# Mutating an antibody against a PilZ domain-containing protein

A loop phenylalanine is the lone aromatic residue in this site on a PilZ domain-containing protein from Erythrobacteraceae. All structures and effects described here come from computation, not experiment.

Target: MQTRTTNRQGSDIVLNCRAPVQPAQAILCDISETGCRIELFDGHVDKGATIFFEIDERNEIAGQIVWVRGNEAGVKFMHKLGGAVRRALEL

Starting antibody Fv: VH: QVQLVQSGAEVRKPGASTKVSCKASGYTFTSYFMHWVRQAPGQGLEWMGIIITKIGHTTYAQKLQGRVTMTRDTSTSTVYMELSSLRSEDTAVYYCARLYNGPRYNIFYIDYWGQGTLVTVSS VL: QSVLTQPSSVSGTPGQRVTISCSGSSSNLALYRFNWYQQLPGTAPKLLIYGNNKRPSGVPDRFSGSKSGTSASLAISGLQSEDEADYYCAAGYLPRLRVVFGGGTKLTVL

The two are predicted to dock like this:
Amino acid sequence: MQTRTTNRQGSDIVLNCRAPVQPAQAILCDISETGCRIELFDGHVDKGATIFFEIDERNEIAGQIVWVRGNEAGVKFMHKLGGAVRRALEL
Amino acid sequence: QVQLVQSGAEVRKPGASTKVSCKASGYTFTSYFMHWVRQAPGQGLEWMGIIITKIGHTTYAQKLQGRVTMTRDTSTSTVYMELSSLRSEDTAVYYCARLYNGPRYNIFYIDYWGQGTLVTVSS
Amino acid sequence: QSVLTQPSSVSGTPGQRVTISCSGSSSNLALYRFNWYQQLPGTAPKLLIYGNNKRPSGVPDRFSGSKSGTSASLAISGLQSEDEADYYCAAGYLPRLRVVFGGGTKLTVL
């Protein structure tokens, strides 16, 4: 049973991600041009860490962890999401 | 070895709810996502939604938003699909279907299907 | 409604090569991988082709898949009577956690 009843359908995106040495998967929620909230499947991240979300072999989103709460974290993107990325993620 | 065993056939009246179970065995339950797919008599396959078994996150087909709920119990390796406010057009065989979600971004497919559960909605 | 269009039926005679088309209408399908499922009468679907063109173990090499842009094709060479079934293309893109099924094609072996 989930303790948070949230509808994540409209913006939920699953991507492979890496913090320098640790591959993982994460759901990106509440996505804006400048940031998102994530939920990690496994592992953890520290506030201030850099995280990369892999879209395909040539494209990724870079961000910085701005808060952490359990397996959830807030991410500020290094750059506003561009049109190609938004189209690839159907945003 | 991988098995997805679903609960038995059901008959329901319009306006009622149904809850179908799918018990998984032969693999690490939380390592794979689970789809639900239905098929009305004589019709094609219709995707209903997916649950990420590890964390319980769900994504539903837009057509079914507000009527479908998918849950799981990791201690019994079981997923559930509940459909409410049933209509005659909800008469279908309901399948659970395991998603292979390999380590690469775009390698995914349904590799195993449950045997199907017939839900009949009739007056 | 489906964004993937398949012919409702296709027929062939034993030994022929038949193809089943799967035409996508959305430009985002260019990012998607196509899978194919075979459904014999009265049974659950079975994976036939994944990742556009790969065969799982146990699927004969006379089944092949391909993708061009937003469309996919299934080819069956050396058609056999046991190939008579319904065939569904499916497209998915894991980031969005969605699958789209085509409407299905009934293959009849004459």

Numbering is sequential along each chain. Antibody residues are prefixed VH or VL, and unprefixed residues are the target's. Initially, VH covers Phe41 and Ile27, while VL meets the strand around Val14 and the stretch from Ala88 to Glu90. Each round mutates the incumbent, the best design so far.

## Round 1: VH I52L and VL R96K

Benchmarked against the incumbent, the VH I52L, VL R96K variant ranks about equally for predicted binding. In CDR-H2, leucine covers Ile27 and Phe41 as isoleucine does. In CDR-L3, lysine gives up arginine's Glu90 salt bridge and Ile13 contact, and hydrogen-bonds to the backbone of Leu89 instead of Gly10, perhaps compensating. Neither mutation is kept.

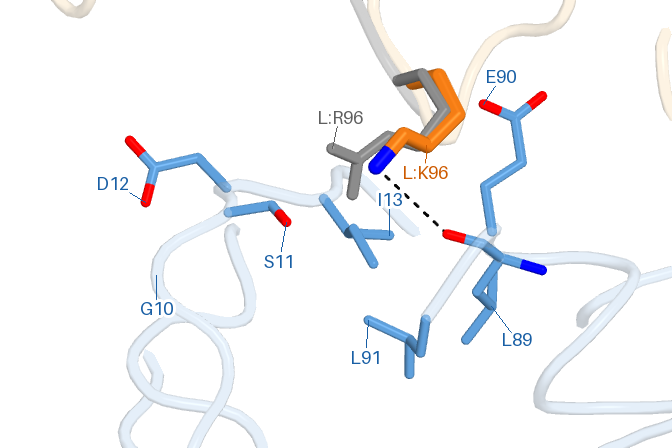
VL R96K near Gly10, Leu89 and Glu90, with the old side chain gray, the new one orange and target residues blue. Dashes in these pictures mark polar contacts in a single prediction; some don't hold up in repeat predictions, and the text doesn't count them.

## Round 2: VL R96T

For VL R96T, predicted binding is steady. Threonine still rests against Glu90 but loses the salt bridge and the Gly10 and Ile13 contacts. A long, positive side chain thus seems dispensable here. The incumbent stays.

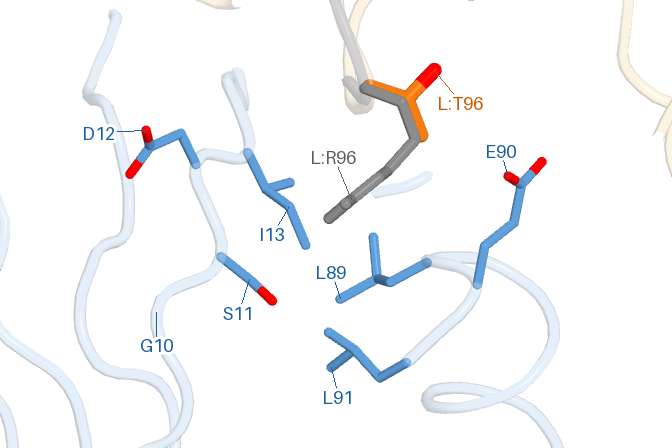
VL R96T beside Gly10, Ile13 and Glu90.

## Round 3: VH I52K and VL R98Y

With VH I52K and VL R98Y, the antibody is predicted to bind more weakly than the incumbent, and both are dropped. No reliable pose emerges to explain this. VL Arg98 has no stable contact to lose, whereas VH Ile52 lies against Ile27 and Phe41, where a charge may be unwelcome.

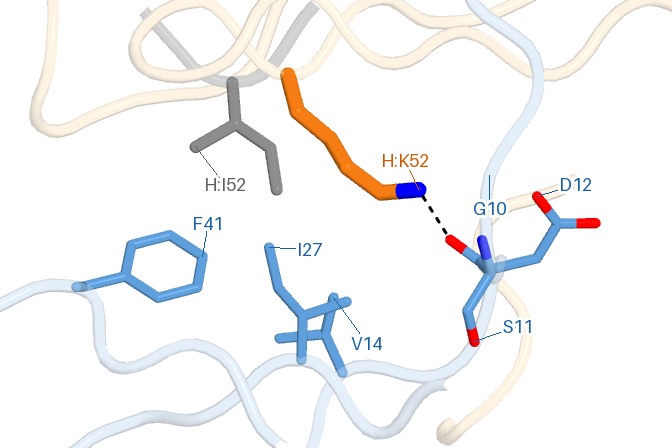
VH I52K near Ile27 and Phe41.

## Round 4: VH H57F and VH T58R

Following VH H57F and T58R, the antibody is expected to bind about as tightly as the incumbent, which stays. In CDR-H2, phenylalanine preserves histidine's packing against Asp12 and Ile27 but cannot hydrogen-bond to Asp12. VH position 58 goes from grazing Asp12 to grazing Arg8. The antibody shifts, and VH Ile52 leaves Ile27.

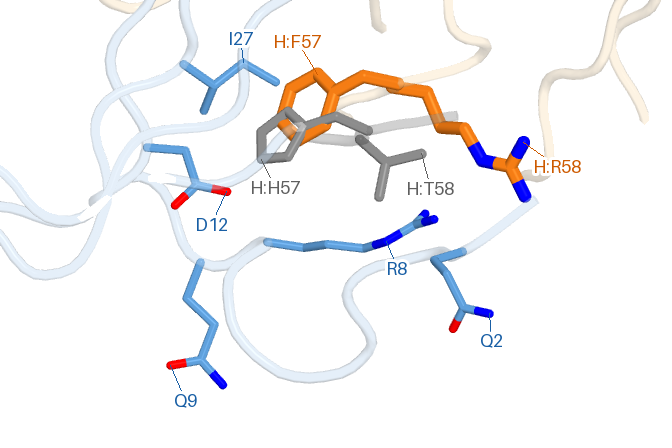
VH H57F and T58R with Arg8, Asp12 and Ile27.

## Round 5: VH T58A and VL Y32W

Against the incumbent, the VH T58A, VL Y32W variant ranks about level for computed binding. Alanine sheds only a faint Asp12 contact, and VH Ile52 slips off Ile27. In CDR-L1, tryptophan loses tyrosine's hydrogen bond to Glu90 but still brushes that residue. Neither mutation carries forward.

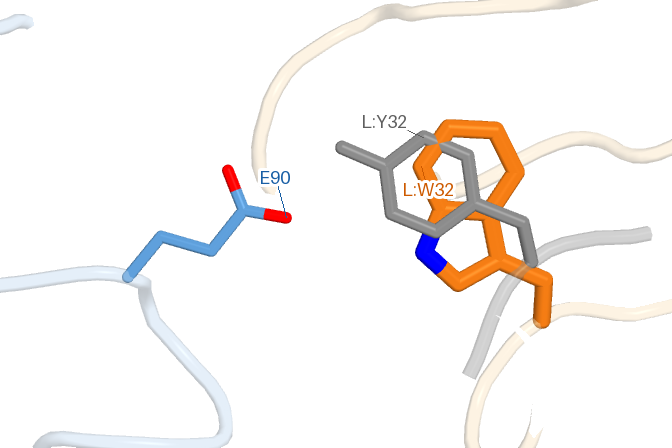
VL Y32W next to Glu90.

## Round 6: VH I52V and VL R96N

For VH I52V with VL R96N, predicted binding is far lower, and the pair is discarded. Both side chains shorten, which could weaken the hold on Ile27 and Phe41 and on Glu90 at once. The modelled placement is too uncertain to confirm this.

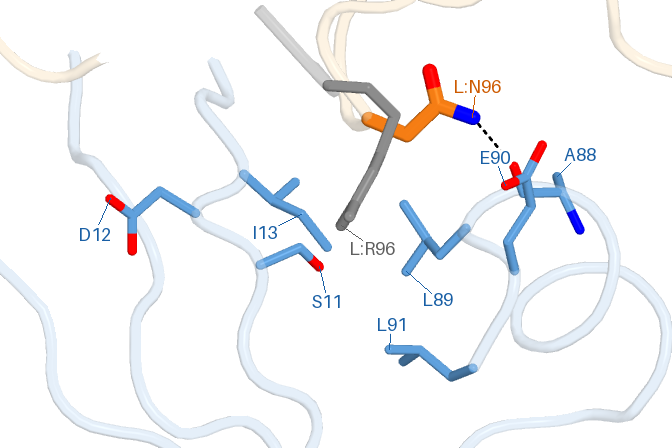
VL R96N near Ile13 and Glu90.

## Round 7: VH F33L

With VH F33L, the antibody is modelled to bind about as strongly as the incumbent. The CDR-H1 phenylalanine touches Phe41, while the smaller leucine makes no lasting contact. This meeting of rings apparently adds little here. The incumbent stays.

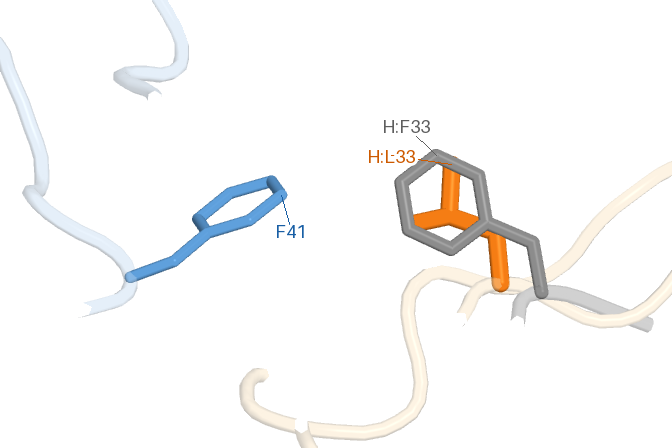
VH F33L beside Phe41.

## Round 8: VH Y105P and VL N28K

After VH Y105P and VL N28K, binding is expected to be about as tight as before, and neither is retained. In CDR-H3, proline abandons tyrosine's packing against Asp56 and merely skims Asn16. In CDR-L1, lysine leans on Glu90 as asparagine does, without forming a salt bridge. VH Ile52 and VH Ile55 both lose Ile27.

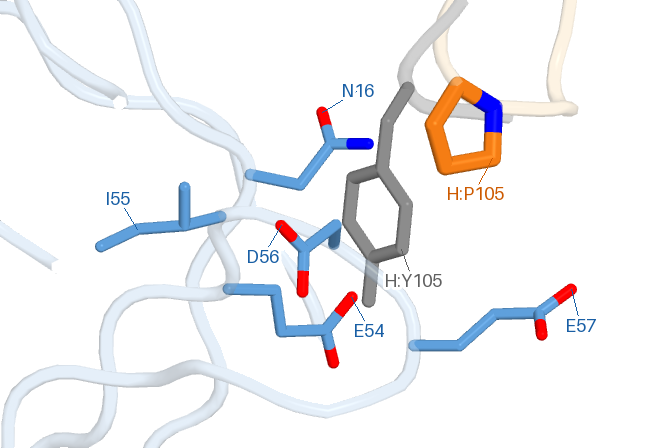
VH Y105P with Asn16 and Asp56.

## Round 9: VH I52L and VL P95E

Compared with the incumbent, the VH I52L, VL P95E variant ranks far lower for predicted binding and is dropped. Its pose is unresolved. Since the leucine is tolerated in round 1, suspicion falls on glutamate. VL Pro95 pairs its backbone with Val14 and sits against Leu15, a nonpolar setting that probably suits a charge poorly.

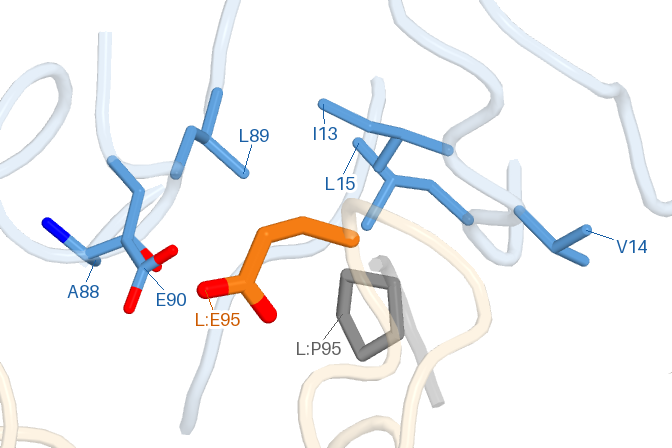
VL P95E near Val14 and Leu15.

## Round 10: VH I55M

For VH I55M, predicted binding is higher. Methionine keeps this CDR-H2 position's contacts with Ile27 and Phe41 and also reaches Glu39. New hydrogen bonds join VH Lys54 to the Phe41 backbone and VH His57 to Glu39, suggesting that the flexible side chain helps the loop settle. This variant becomes the incumbent.

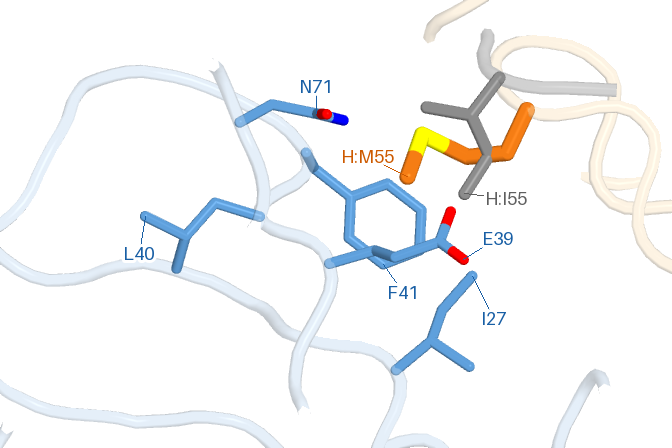
VH I55M among Ile27, Glu39 and Phe41.

## Round 11: VL L94H and VL P95T

With VL L94H and P95T, the antibody is predicted to bind more strongly than the incumbent, and both carry forward. Where leucine only grazes Val14 and Gln25, histidine hydrogen-bonds to the backbone of target Ile55. Threonine loses proline's backbone bond to Val14 but keeps Leu15, adds Leu89 and replaces VL Tyr93 in bonding to the Ala88 backbone. Uncharged polar groups seem to suit these backbone sites, though neither mutation is tested alone.

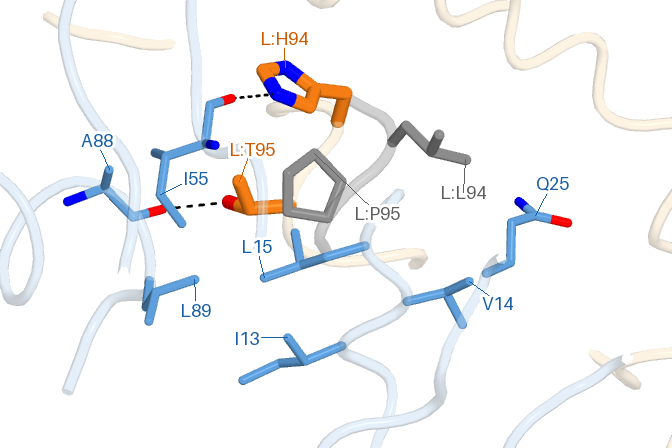
VL L94H and P95T with target Leu15, Ile55, Ala88 and Leu89.

## Round 12: VH I52M and VL Y32M

Following VH I52M and VL Y32M, the antibody is expected to bind far less tightly, so the incumbent stays. VH Met52 holds Ile27 but loses Phe41. VL Met32 forfeits tyrosine's hydrogen bond and packing with Glu90. VL Tyr93 moves from Ala88 to Glu90, apparently without making up the difference. Either mutation could be responsible.

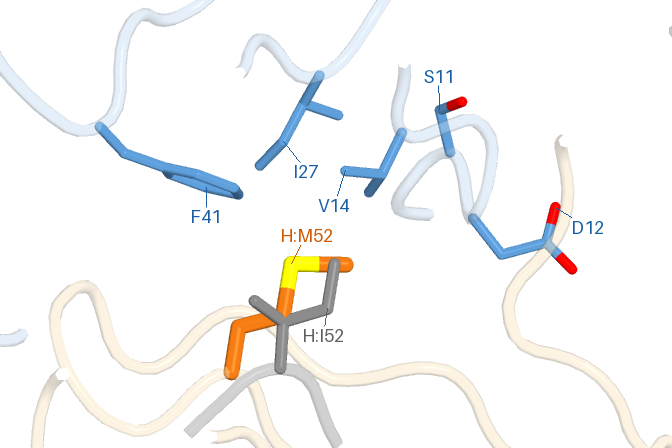
VH I52M beside Ile27 and Phe41.

## Round 13: VL Y93H and VL R98F

Benchmarked against the incumbent, the VL Y93H, R98F variant ranks far lower for modelled binding and is set aside. Histidine retains only a trace of tyrosine's Ala88 contact. In the incumbent, VL Arg98 now forms a salt bridge with Asp12, which phenylalanine cannot supply. VL Leu31 also loses Ala88, so the cost may combine lost packing and lost charge pairing.

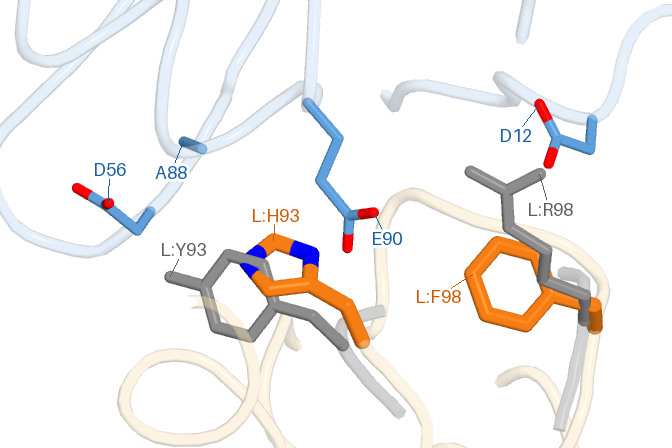
VL Y93H and R98F with Asp12, Ala88 and Glu90.

## Round 14: VH M55V and VL N28K

For VH M55V with VL N28K, computed binding is higher, making this the incumbent. Valine keeps only Phe41 among methionine's partners, and lysine loses asparagine's faint touch on Glu90, so local contacts do not explain the gain. It may arise nearby: VH His57 trades its Glu39 hydrogen bond for one to the Ser11 backbone, while framework residues VH Tyr60 and VH Gln65 engage Gln9.

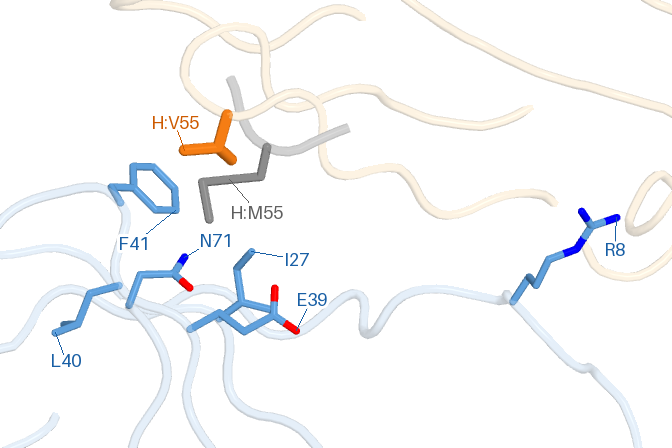
VH M55V near Ile27, Glu39 and Phe41.

## Round 15: VH T58L and VL Y32M

With VH T58L and VL Y32M, the antibody is predicted to bind far more weakly than the incumbent, and neither is kept. The pose shifts, and VH position 58 goes from brushing Gly10 to a backbone hydrogen bond with it. VL Met32 again loses Glu90. That repetition, with tryptophan tolerated earlier, suggests that an aromatic ring matters here, although VL Y32M is never isolated.

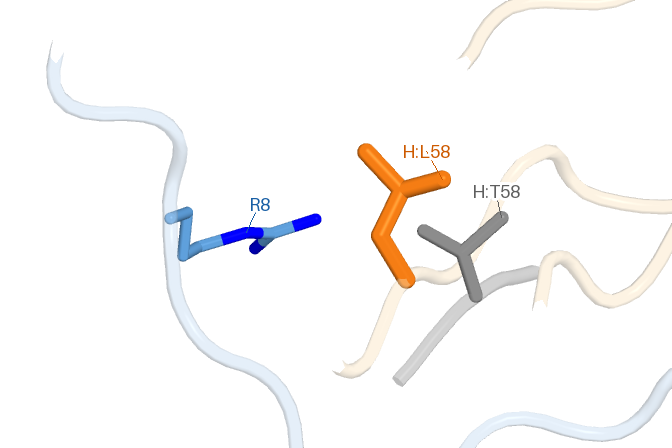
VH T58L with Arg8.

## What this target wants

The best design comes from round 14. It carries VH I55V and VL N28K, L94H and P95T, and its predicted binding is far better than the start's, with a confidently modelled interface.

Final design: VH: QVQLVQSGAEVRKPGASTKVSCKASGYTFTSYFMHWVRQAPGQGLEWMGIIITKVGHTTYAQKLQGRVTMTRDTSTSTVYMELSSLRSEDTAVYYCARLYNGPRYNIFYIDYWGQGTLVTVSS VL: QSVLTQPSSVSGTPGQRVTISCSGSSSKLALYRFNWYQQLPGTAPKLLIYGNNKRPSGVPDRFSGSKSGTSASLAISGLQSEDEADYYCAAGYHTRLRVVFGGGTKLTVL

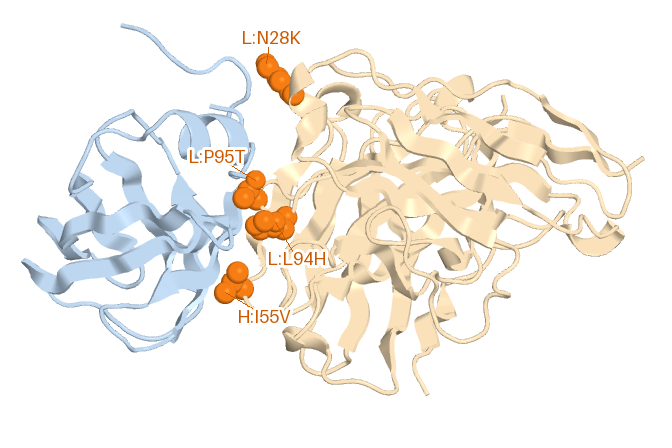
The final complex, with the target pale blue, the antibody pale orange and side chains that differ from the start as orange spheres.

Around Phe41, the predictions favor nonpolar side chains: isoleucine or leucine at VH 52, also covering Ile27, and valine at VH 55, as tested alongside VL Lys28. In CDR-L3, they favor histidine and threonine together at VL 94 and 95, hydrogen-bonding to the target's backbone. They also appear to favor an aromatic residue at VL 32 against Glu90, tyrosine at VL 93 against Ala88, and arginine at VL 98, which finally pairs with both Asp12 and Glu90.

The predictions argue against charge at VH 52 or VL 95, methionine at VL 32, and shortening VH 52 and VL 96 together, though each warning rests on paired mutations.